# Fitting an antibody to SdhE

We start with an antibody Fv whose two chains, VH and VL, sit together against the bacterial FAD assembly factor SdhE.

The target sequence: MNSSAPVTSSSPPPTGRDENEIVDPLAARRRRLHYRSWHRGTKEADILIGGFCDKHLADWGEAEIQWYEQLLEETDVDIMAWAIGTAPVPERYQGEIMSAMQALDYLSTP

The starting design: VH: DVQLQESGPGLVKPSQSLSLTCSVTGYSITSNYVWSWIRQFPGNKLEWMGYIHFKGKTGFNPSLKSRFSITRDTSKNQFFLKLNSVTTEDTATYYCTRGDLLGLGIEFWGQGTSVTVSS VL: DIQLTQTTSSLSASLGDRVTISCRASQDISDRLNWYQQKPDGTVKLLIYYTDDLASGVPSRFTASGSGRDYSLAISNLEQEDIATYFCQQAISSPSTFGGGTKLEIK

Modelled complex:
């Protein structure tokens, strides 16, 4: 006797523009990554990692977000050394996102 | 020990170009950091002029418009200032510097070289 | 451009005193402020970076604080070697800019 939702319309699922703007399945992960990027615990790491995040986070899909979530588990000493180029990038992090981090174009001039 | 040393002419005539060299010892200008020119006018006002960072990207103070350029010779570990069409208002002490990539201070300054622009 | 104002251009104090030098930015600079000492011979030394972090080799009698638009440098137990001009610098926005300087004299 349990009727599944009474769908009286043959229209597609409700997808209004306002609903799509409100519902981002990655929104909570973006907010957490933004917070984590700016709260590394040193001023140096906050500026580099947070600045990179600010420039790129909004453009990422799930694959990029997952990659970045894994990156932020690494030590800041390592992340900074890879981004600046003072240590070689591990194979698991090589690719377009790391290349963008190494571009350093998201930093203000001193 | 990292050292920066400015060199070049101390007197330049108006409308000519000023060229200065920064010679760096104790650290490679291609390894890290931001390598900049800063000048100090009579009356002590400091003006940041521009930089070349370790990967070769440059940036300039818009107040200098197209008159100012920075280049480098990585084989000599030197970077250079060129300022075109100088006037007496370009009379200053010129410093070359090494600063932090993230804006966390300019730890190394040359001793400064005095440049007078006069007829 | 962001203007930095050091309203006190010259300051006179006695050995052993504590002095405070102020720097006010024309807009919020989010703690991106550095302090420099220039000796009478023209040599320049970084004292403080990012509002309150001491540069390498700088004595702990130099301290600093601030937020938003308002920043200060304090020098305790003044010594003869502290005769210099002190400059603030904002490093948040290009072009980086400096305050007009505060000259400290020991009377």
């Amino acid at each position: 006797m349990n009727s599944s939702a009474p769908v009286t319309s043959s229209s597609p699922p409700p997808t209004g523009r306002d609903e799509n703007e409100i519902v981002d399945p990655l929104a909570a992960r973006r907010r957490r990554l933004h917070y984590r990027s700016w709260h590394r615990g040193t001023k140096e790491a906050d500026i580099l990692i947070g600045g990179f995040c600010d420039k790129h986070l909004a453009d990422w899909g799930e694959a990029e977000i997952q990659w970045y979530e894994q990156l932020l588990e690494e030590t800041d000493v390592d992340i900074m050394a890879w981004a600046i180029g003072t240590a070689p990038v591990p194979e698991r992090y090589q690719g377009e996102i790391m290349s963008a981090m190494q571009a350093l174009d998201y930093l203000s001039t001193p | 020990d990292v050292q920066l040393q400015e060199s070049g002419p101390g007197l330049v005539k108006p409308s000519q170009s000023l060229s200065l060299t920064c010679s760096v010892t104790g650290y490679s200008i291609t390894s890290n950091y931001v390598w900049s020119w800063i000048r100090q006018f009579p009356g002590n006002k400091l003006e940041w002029m521009g930089y070349i960072h370790f990967k070769g990207k440059t940036g300039f103070n818009p107040s200098l418009k197209s008159r100012f350029s920075i280049t480098r010779d990585t084989s000599k570990n030197q970077f250079f200032l060129k300022l075109n069409s100088v006037t007496t208002e370009d009379t200053a002490t010129y410093y070359c510097t090494r600063g932090d990539l993230l804006g966390l201070g300019i730890e190394f300054w040359g001793q400064g070289t005095s440049v007078t622009v006069s007829s | 451009d962001i203007q930095l104002t050091q309203t006190t251009s010259s300051l006179s104090a006695s050995l052993g005193d504590r002095v405070t030098i102020s720097c006010r930015a024309s807009q919020d600079i989010s703690d991106r402020l550095n302090w420099y000492q220039q000796k009478p011979d023209g040599t320049v030394k970084l004292l403080i970076y990012y509002t309150d972090d001491l540069a390498s080799g700088v004595p702990s009698r130099f301290t600093a604080s601030g937020s938003g638009r308002d920043y200060s440098l304090a020098i305790s137990n003044l010594e003869q070697e502290d005769i210099a001009t002190y400059f603030c610098q904002q490093a948040i926005s290009s072009p980086s800019t400096f305050g007009g300087g505060t000259k400290l004299e020991i009377k």

Residues are numbered sequentially along each chain, not by an antibody convention. Every structure and every effect on binding here is computed rather than measured.

The Fv covers a helical patch of SdhE and the chain's C-terminal tail. On the helical side, VH Leu102 and VH Leu104, both in CDR-H3, rest against the target's Glu44 and Ile47. VL Arg32 and VL Tyr50 also touch Ile47, while VL Asp52 and VL Asp53 form salt bridges with the target's Lys43.

Toward the tail, VH Phe54 lies against the target's Ile84 and Leu104, and VH Lys55 hydrogen bonds to the backbone of its Gln102. VL Ile92, VH Tyr51 and VH Val34 meet the target's last residues, Ser108, Thr109 and Pro110 respectively. This design is our first running best.

## 1. VL Ser93→Lys

Under VL Ser93→Lys, predicted affinity for the target holds steady. Neither the small serine nor the long, charged lysine makes a lasting contact from this spot in CDR-L3. Elsewhere, VH Trp48 gains a hydrogen bond to the backbone of the target's Pro110, to no evident benefit. We keep the starting design.

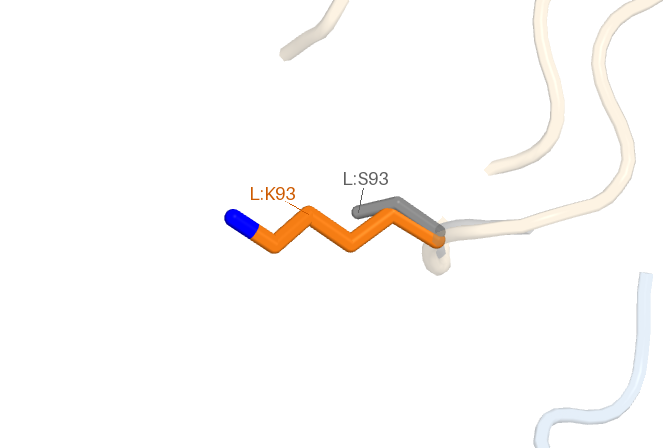
VL Ser93→Lys, with the old side chain in gray and the new in orange; target residues, blue in these close-ups, are too distant to appear here. Each close-up shows one of several predicted models, with close polar atoms joined by dashes; some don't hold up in repeat predictions, and the text doesn't count them.

## 2. VL Tyr50→Gln

For the VL Tyr50→Gln variant, the computed strength of binding shrinks. In CDR-L2, the tyrosine lies against the target's Lys43 and Ile47 and makes a backbone hydrogen bond with Lys43. Glutamine keeps the Lys43 contacts but leaves Ile47.

The whole pose also shifts. VH Trp48 again bonds to Pro110, but VH Phe54 loses the target's Leu104 and VH Lys55 loses Gln102. Perhaps the broad ring helps seat the entire Fv. The tyrosine stays.

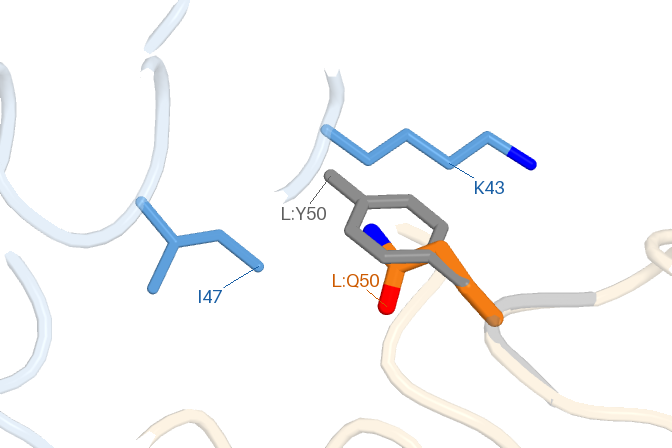
VL Tyr50→Gln beside the target's Lys43 and Ile47, with the old binder laid onto the new pose.

## 3. VH His53→Asn

By the model's reckoning, the VH His53→Asn variant is a stronger binder than the running best. Neither residue touches the target consistently, so the contacts don't explain it. The position adjoins VH Phe54 and VH Lys55 in CDR-H2, and an effect on that loop's shape is one possibility. This candidate becomes the running best.

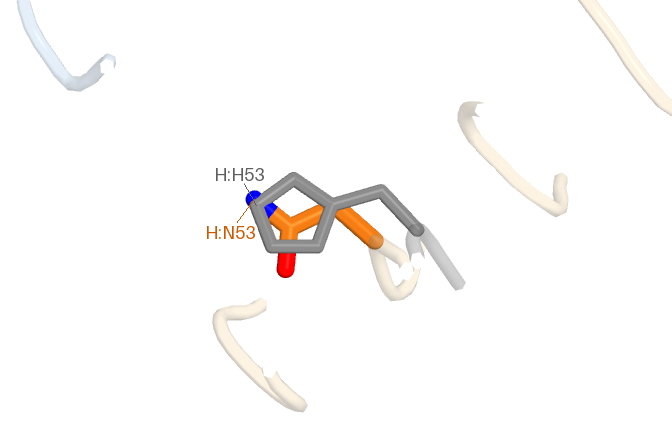
VH His53→Asn, with no target residue near enough to draw.

## 4. VH Val34→Ile

The VH Val34→Ile variant is built from the new running best. Toward the target, it is predicted to be neither stronger nor weaker. This CDR-H1 valine now only grazes the target's Pro110, and isoleucine, one carbon larger, settles against it. Closer contact here apparently adds little, and we keep valine.

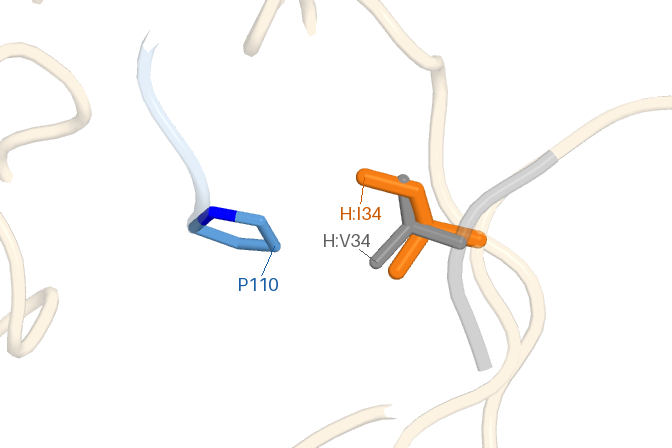
VH Val34→Ile next to the target's Pro110.

## 5. VH Lys57→Gly

The prediction for VH Lys57→Gly places it level with the running best. The lysine, in CDR-H2, brushes the target's Ala103 and Asp105, and glycine has no side chain to reach either. Those glancing contacts seem dispensable, but with nothing gained, lysine remains.

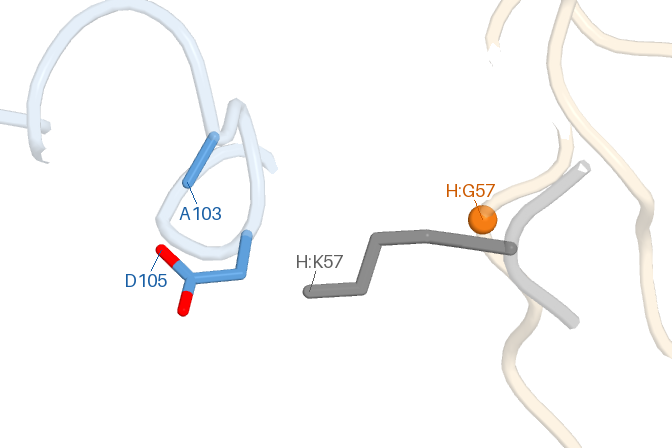
VH Lys57→Gly near the target's Ala103 and Asp105.

## 6. VH Leu101→Tyr and VL Tyr50→Glu

One would expect the variant with VH Leu101→Tyr and VL Tyr50→Glu to bind the target more weakly than the running best. In CDR-H3, the new tyrosine trades leucine's contact with Ile84 for the target's Leu104 and Leu107. The VL glutamate touches Lys43 and makes a backbone hydrogen bond with it, but gives up Ile47 and forms no salt bridge despite its opposite charge.

VH Phe54 and VH Lys55 again lose the target's Leu104 and Gln102. That echoes the glutamine candidate, though we cannot assign the decline to either mutation alone. Neither is kept.

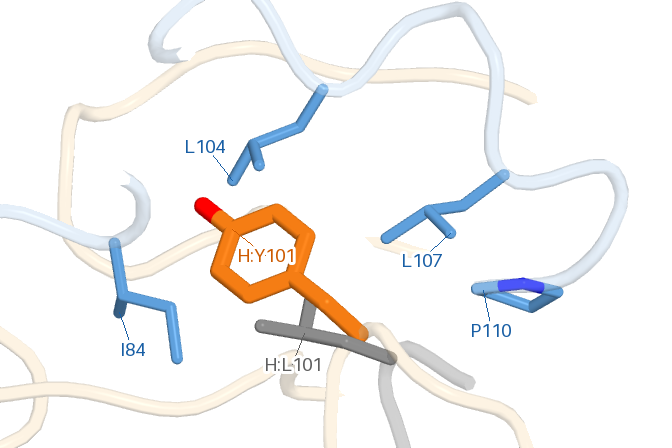
VH Leu101→Tyr among the target's Ile84, Leu104, Leu107 and Pro110.

## 7. VL Ser94→Ala

Under VL Ser94→Ala, modelled affinity is essentially unchanged. Serine and alanine both just skim the target's Thr109 from CDR-L3, which suggests that the serine hydroxyl does little here. The running best stands.

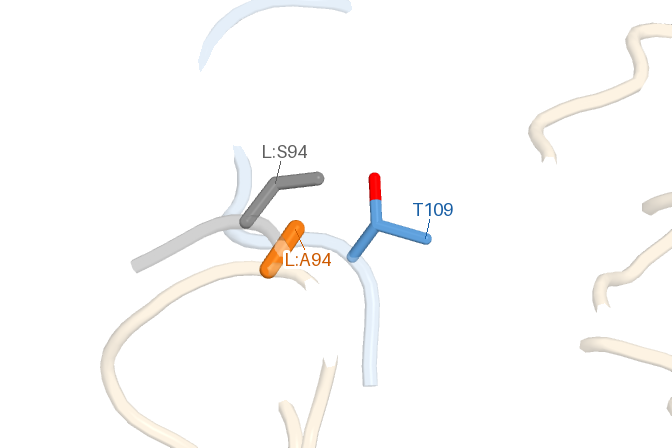
VL Ser94→Ala beside the target's Thr109.

## 8. VL Asp31→Lys and VL Ser94→Asn

For the variant with VL Asp31→Lys and VL Ser94→Asn, the predicted strength of binding grows. The first mutation reverses a charge in CDR-L1, where neither residue has a steady target contact. The second leaves the light touch on Thr109 as it was. Meanwhile, VL Asp52 loses its salt bridge to the target's Lys43.

Nothing in these contacts accounts for the gain, and we cannot divide the credit. Both mutations go forward in the new running best.

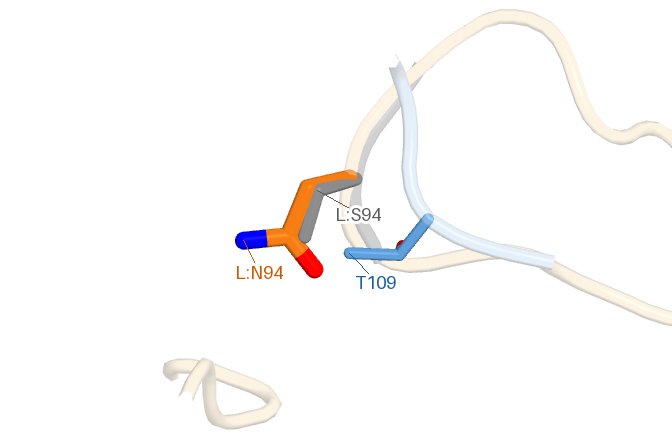
VL Ser94→Asn beside the target's Thr109.

## 9. VL Ser93→Lys

By the model's reckoning, VL Ser93→Lys in this new setting makes as good a binder as the running best. Serine now sits at the fringe of the target's Ser108, and lysine comes no more firmly into contact. The position appears tolerant in both backgrounds, and serine stays.

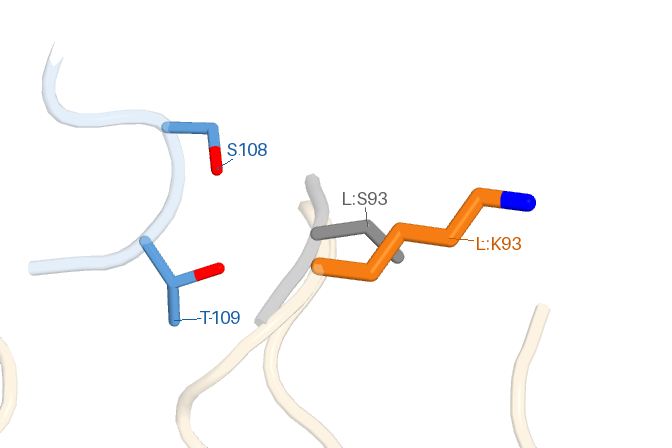
VL Ser93→Lys near the target's Ser108 and Thr109.

## 10. VH Leu104→Gly

The VH Leu104→Gly variant, made from the running best, is the weaker binder in the prediction. This CDR-H3 leucine covers the target's Lys43, Glu44 and Ile47, and glycine loses all of that. Remember that even lysine and glutamate have hydrocarbon stems on which a leucine can rest.

VL Tyr50 picks up Glu44 and a backbone hydrogen bond with Lys43, and VL Asp52 regains its salt bridge. These apparently cannot replace the missing nonpolar bulk, and glycine may also loosen the loop. We retain leucine.

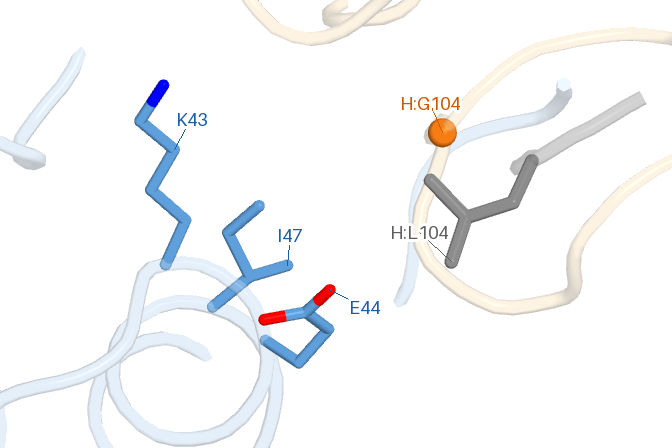
VH Leu104→Gly facing the target's Lys43, Glu44 and Ile47.

## 11. VH Lys57→Gln

In the calculation, VH Lys57→Gln comes out level with the running best. Lysine has no persistent contact at this stage, whereas glutamine hydrogen bonds to the backbone of the target's Ala103. Such a bond may simply replace one with water. As with glycine, we leave the mutation behind.

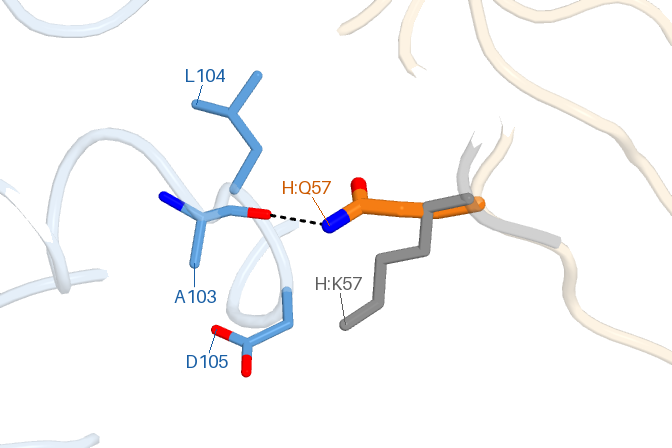
VH Lys57→Gln near the target's Ala103, Leu104 and Asp105.

## 12. VH Ile106→Leu and VL Tyr50→Val

We would expect the variant with VH Ile106→Leu and VL Tyr50→Val to bind less tightly than the running best. The CDR-H3 isoleucine rests on the target's Pro110, and leucine, branched differently, loses it. Valine touches Lys43, as the tyrosine does here, and adds Ile47 and a backbone hydrogen bond with Lys43.

VH Tyr51 gains Pro110, and VL Asp52 and VL Asp53 gain contacts with Lys43. Yet VH Phe54 and VH Lys55 once more let go of the target's Leu104 and Gln102. That loss accompanies every replacement of VL Tyr50, so reaching Ile47 is probably not the ring's whole role. Either mutation could contribute to the decline, and both are dropped.

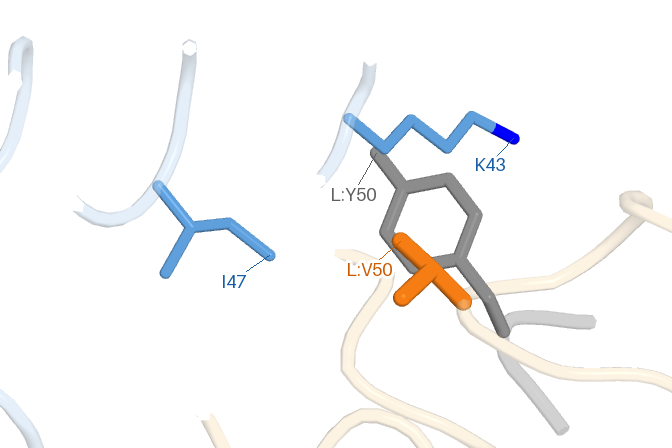
VL Tyr50→Val beside the target's Lys43 and Ile47.

## 13. VL Ser96→Lys

Under VL Ser96→Lys, predicted affinity falls sharply. The small CDR-L3 serine fits against the target's Pro110, while lysine only grazes Ser108, Thr109 and Pro110.

New contacts appear, VH Asn32 with Thr86, VH Tyr51 with Pro110 and VL Ala91 with Ser108. But VH Phe54 and VH Lys55 lose their hold on the target's Leu104 and Gln102, and VH Leu102 comes off Ile47. A long, charged side chain probably cannot fit beside the tail without disturbing the wider interface. Serine stays.

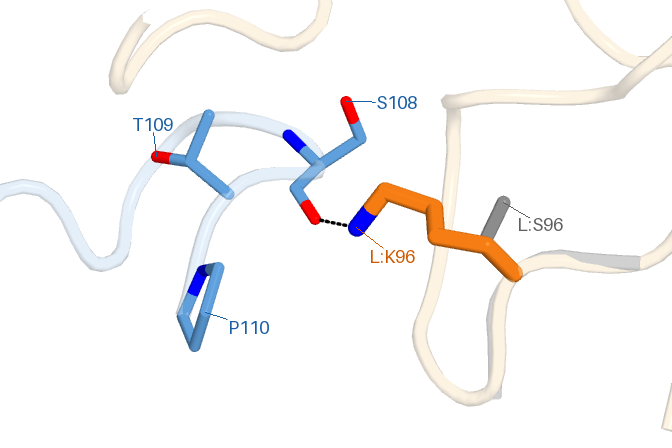
VL Ser96→Lys by the target's Ser108, Thr109 and Pro110, with the old binder laid onto the new pose.

## 14. VL Ile92→Val

For the VL Ile92→Val variant, the computed strength of binding persists. Both residues make a backbone hydrogen bond from CDR-L3 with the target's Ser108, an interaction that plausibly survives trimming the side chain by a carbon. The running best is unchanged.

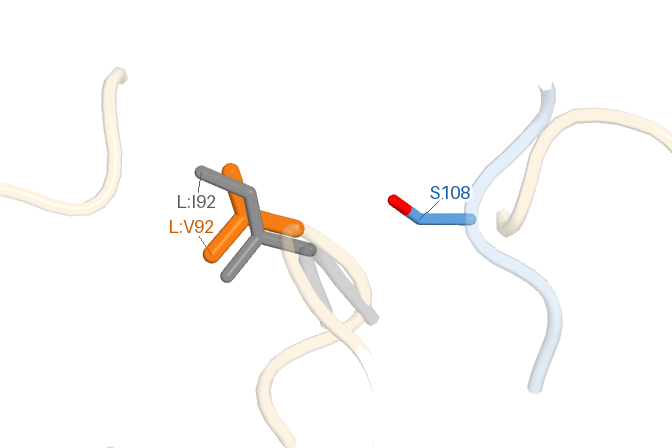
VL Ile92→Val next to the target's Ser108.

## 15. VH Leu102→Tyr

By the model's reckoning, VH Leu102→Tyr gives a stronger binder than the running best. The CDR-H3 leucine lies against the target's Glu44, Ile47, Leu48 and Leu107. Tyrosine lets go of Leu107, holds the rest and reaches Met80. Its larger ring likely fills this mostly nonpolar space between helices more fully. We carry it forward.

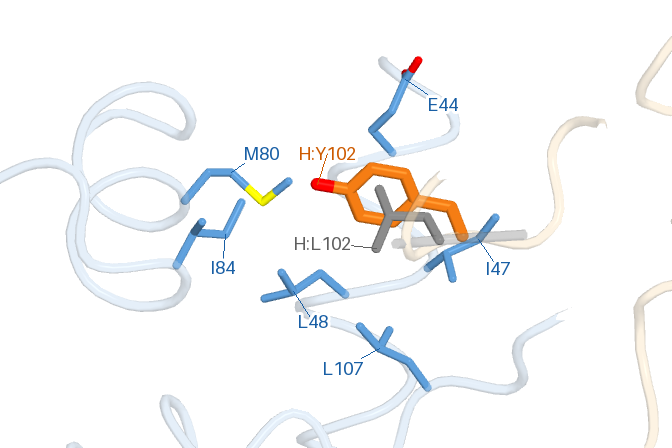
VH Leu102→Tyr among the target's Glu44, Ile47, Leu48, Met80, Ile84 and Leu107.

## The final design and what SdhE wants

That candidate is the overall best: VH: DVQLQESGPGLVKPSQSLSLTCSVTGYSITSNYVWSWIRQFPGNKLEWMGYINFKGKTGFNPSLKSRFSITRDTSKNQFFLKLNSVTTEDTATYYCTRGDLYGLGIEFWGQGTSVTVSS VL: DIQLTQTTSSLSASLGDRVTISCRASQDISKRLNWYQQKPDGTVKLLIYYTDDLASGVPSRFTASGSGRDYSLAISNLEQEDIATYFCQQAISNPSTFGGGTKLEIK

It carries VH His53→Asn, VH Leu102→Tyr, VL Asp31→Lys and VL Ser94→Asn. It is predicted to bind far better than the starting design, with a confidently modelled interface.

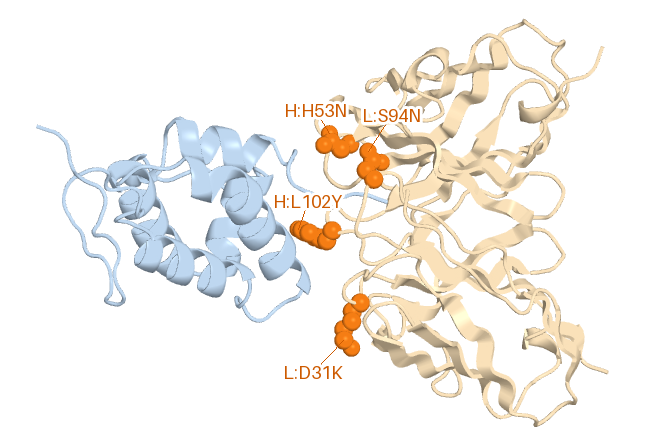
The final complex, with the target in pale blue, the binder in pale orange and the side chains that differ from the start as orange spheres.

The predictions favor substantial nonpolar surface against the target's helices. That means tyrosine at VH 102 reaching Leu48 and Met80, and leucine at VH 104 covering Lys43, Glu44 and Ile47. Beside them, they favor tyrosine at VL 50, with VL Asp53 offering a negative charge to Lys43.

Toward the tail, they favor keeping the ring of VH Phe54 on the target's Ile84 and Leu104, and VH Lys55 bonded to Gln102. Neither is mutated here, but their contacts erode in most candidates predicted to be weaker. The target's Pro110 appears to suit a small residue at VL 96 and, less certainly, isoleucine at VH 106. Asparagine at VH 53 and the pairing of VL Lys31 with VL Asn94 are also favored, for reasons the contacts do not reveal.

VH 34, VH 57, VL 92 and VL 93 tolerate the mutations tried, even though VH Lys57 ends up in a salt bridge with the target's Asp105. The predictions argue against stripping bulk from VH 104, replacing the ring at VL 50, or putting a long, charged side chain at VL 96, even when new contacts appear elsewhere.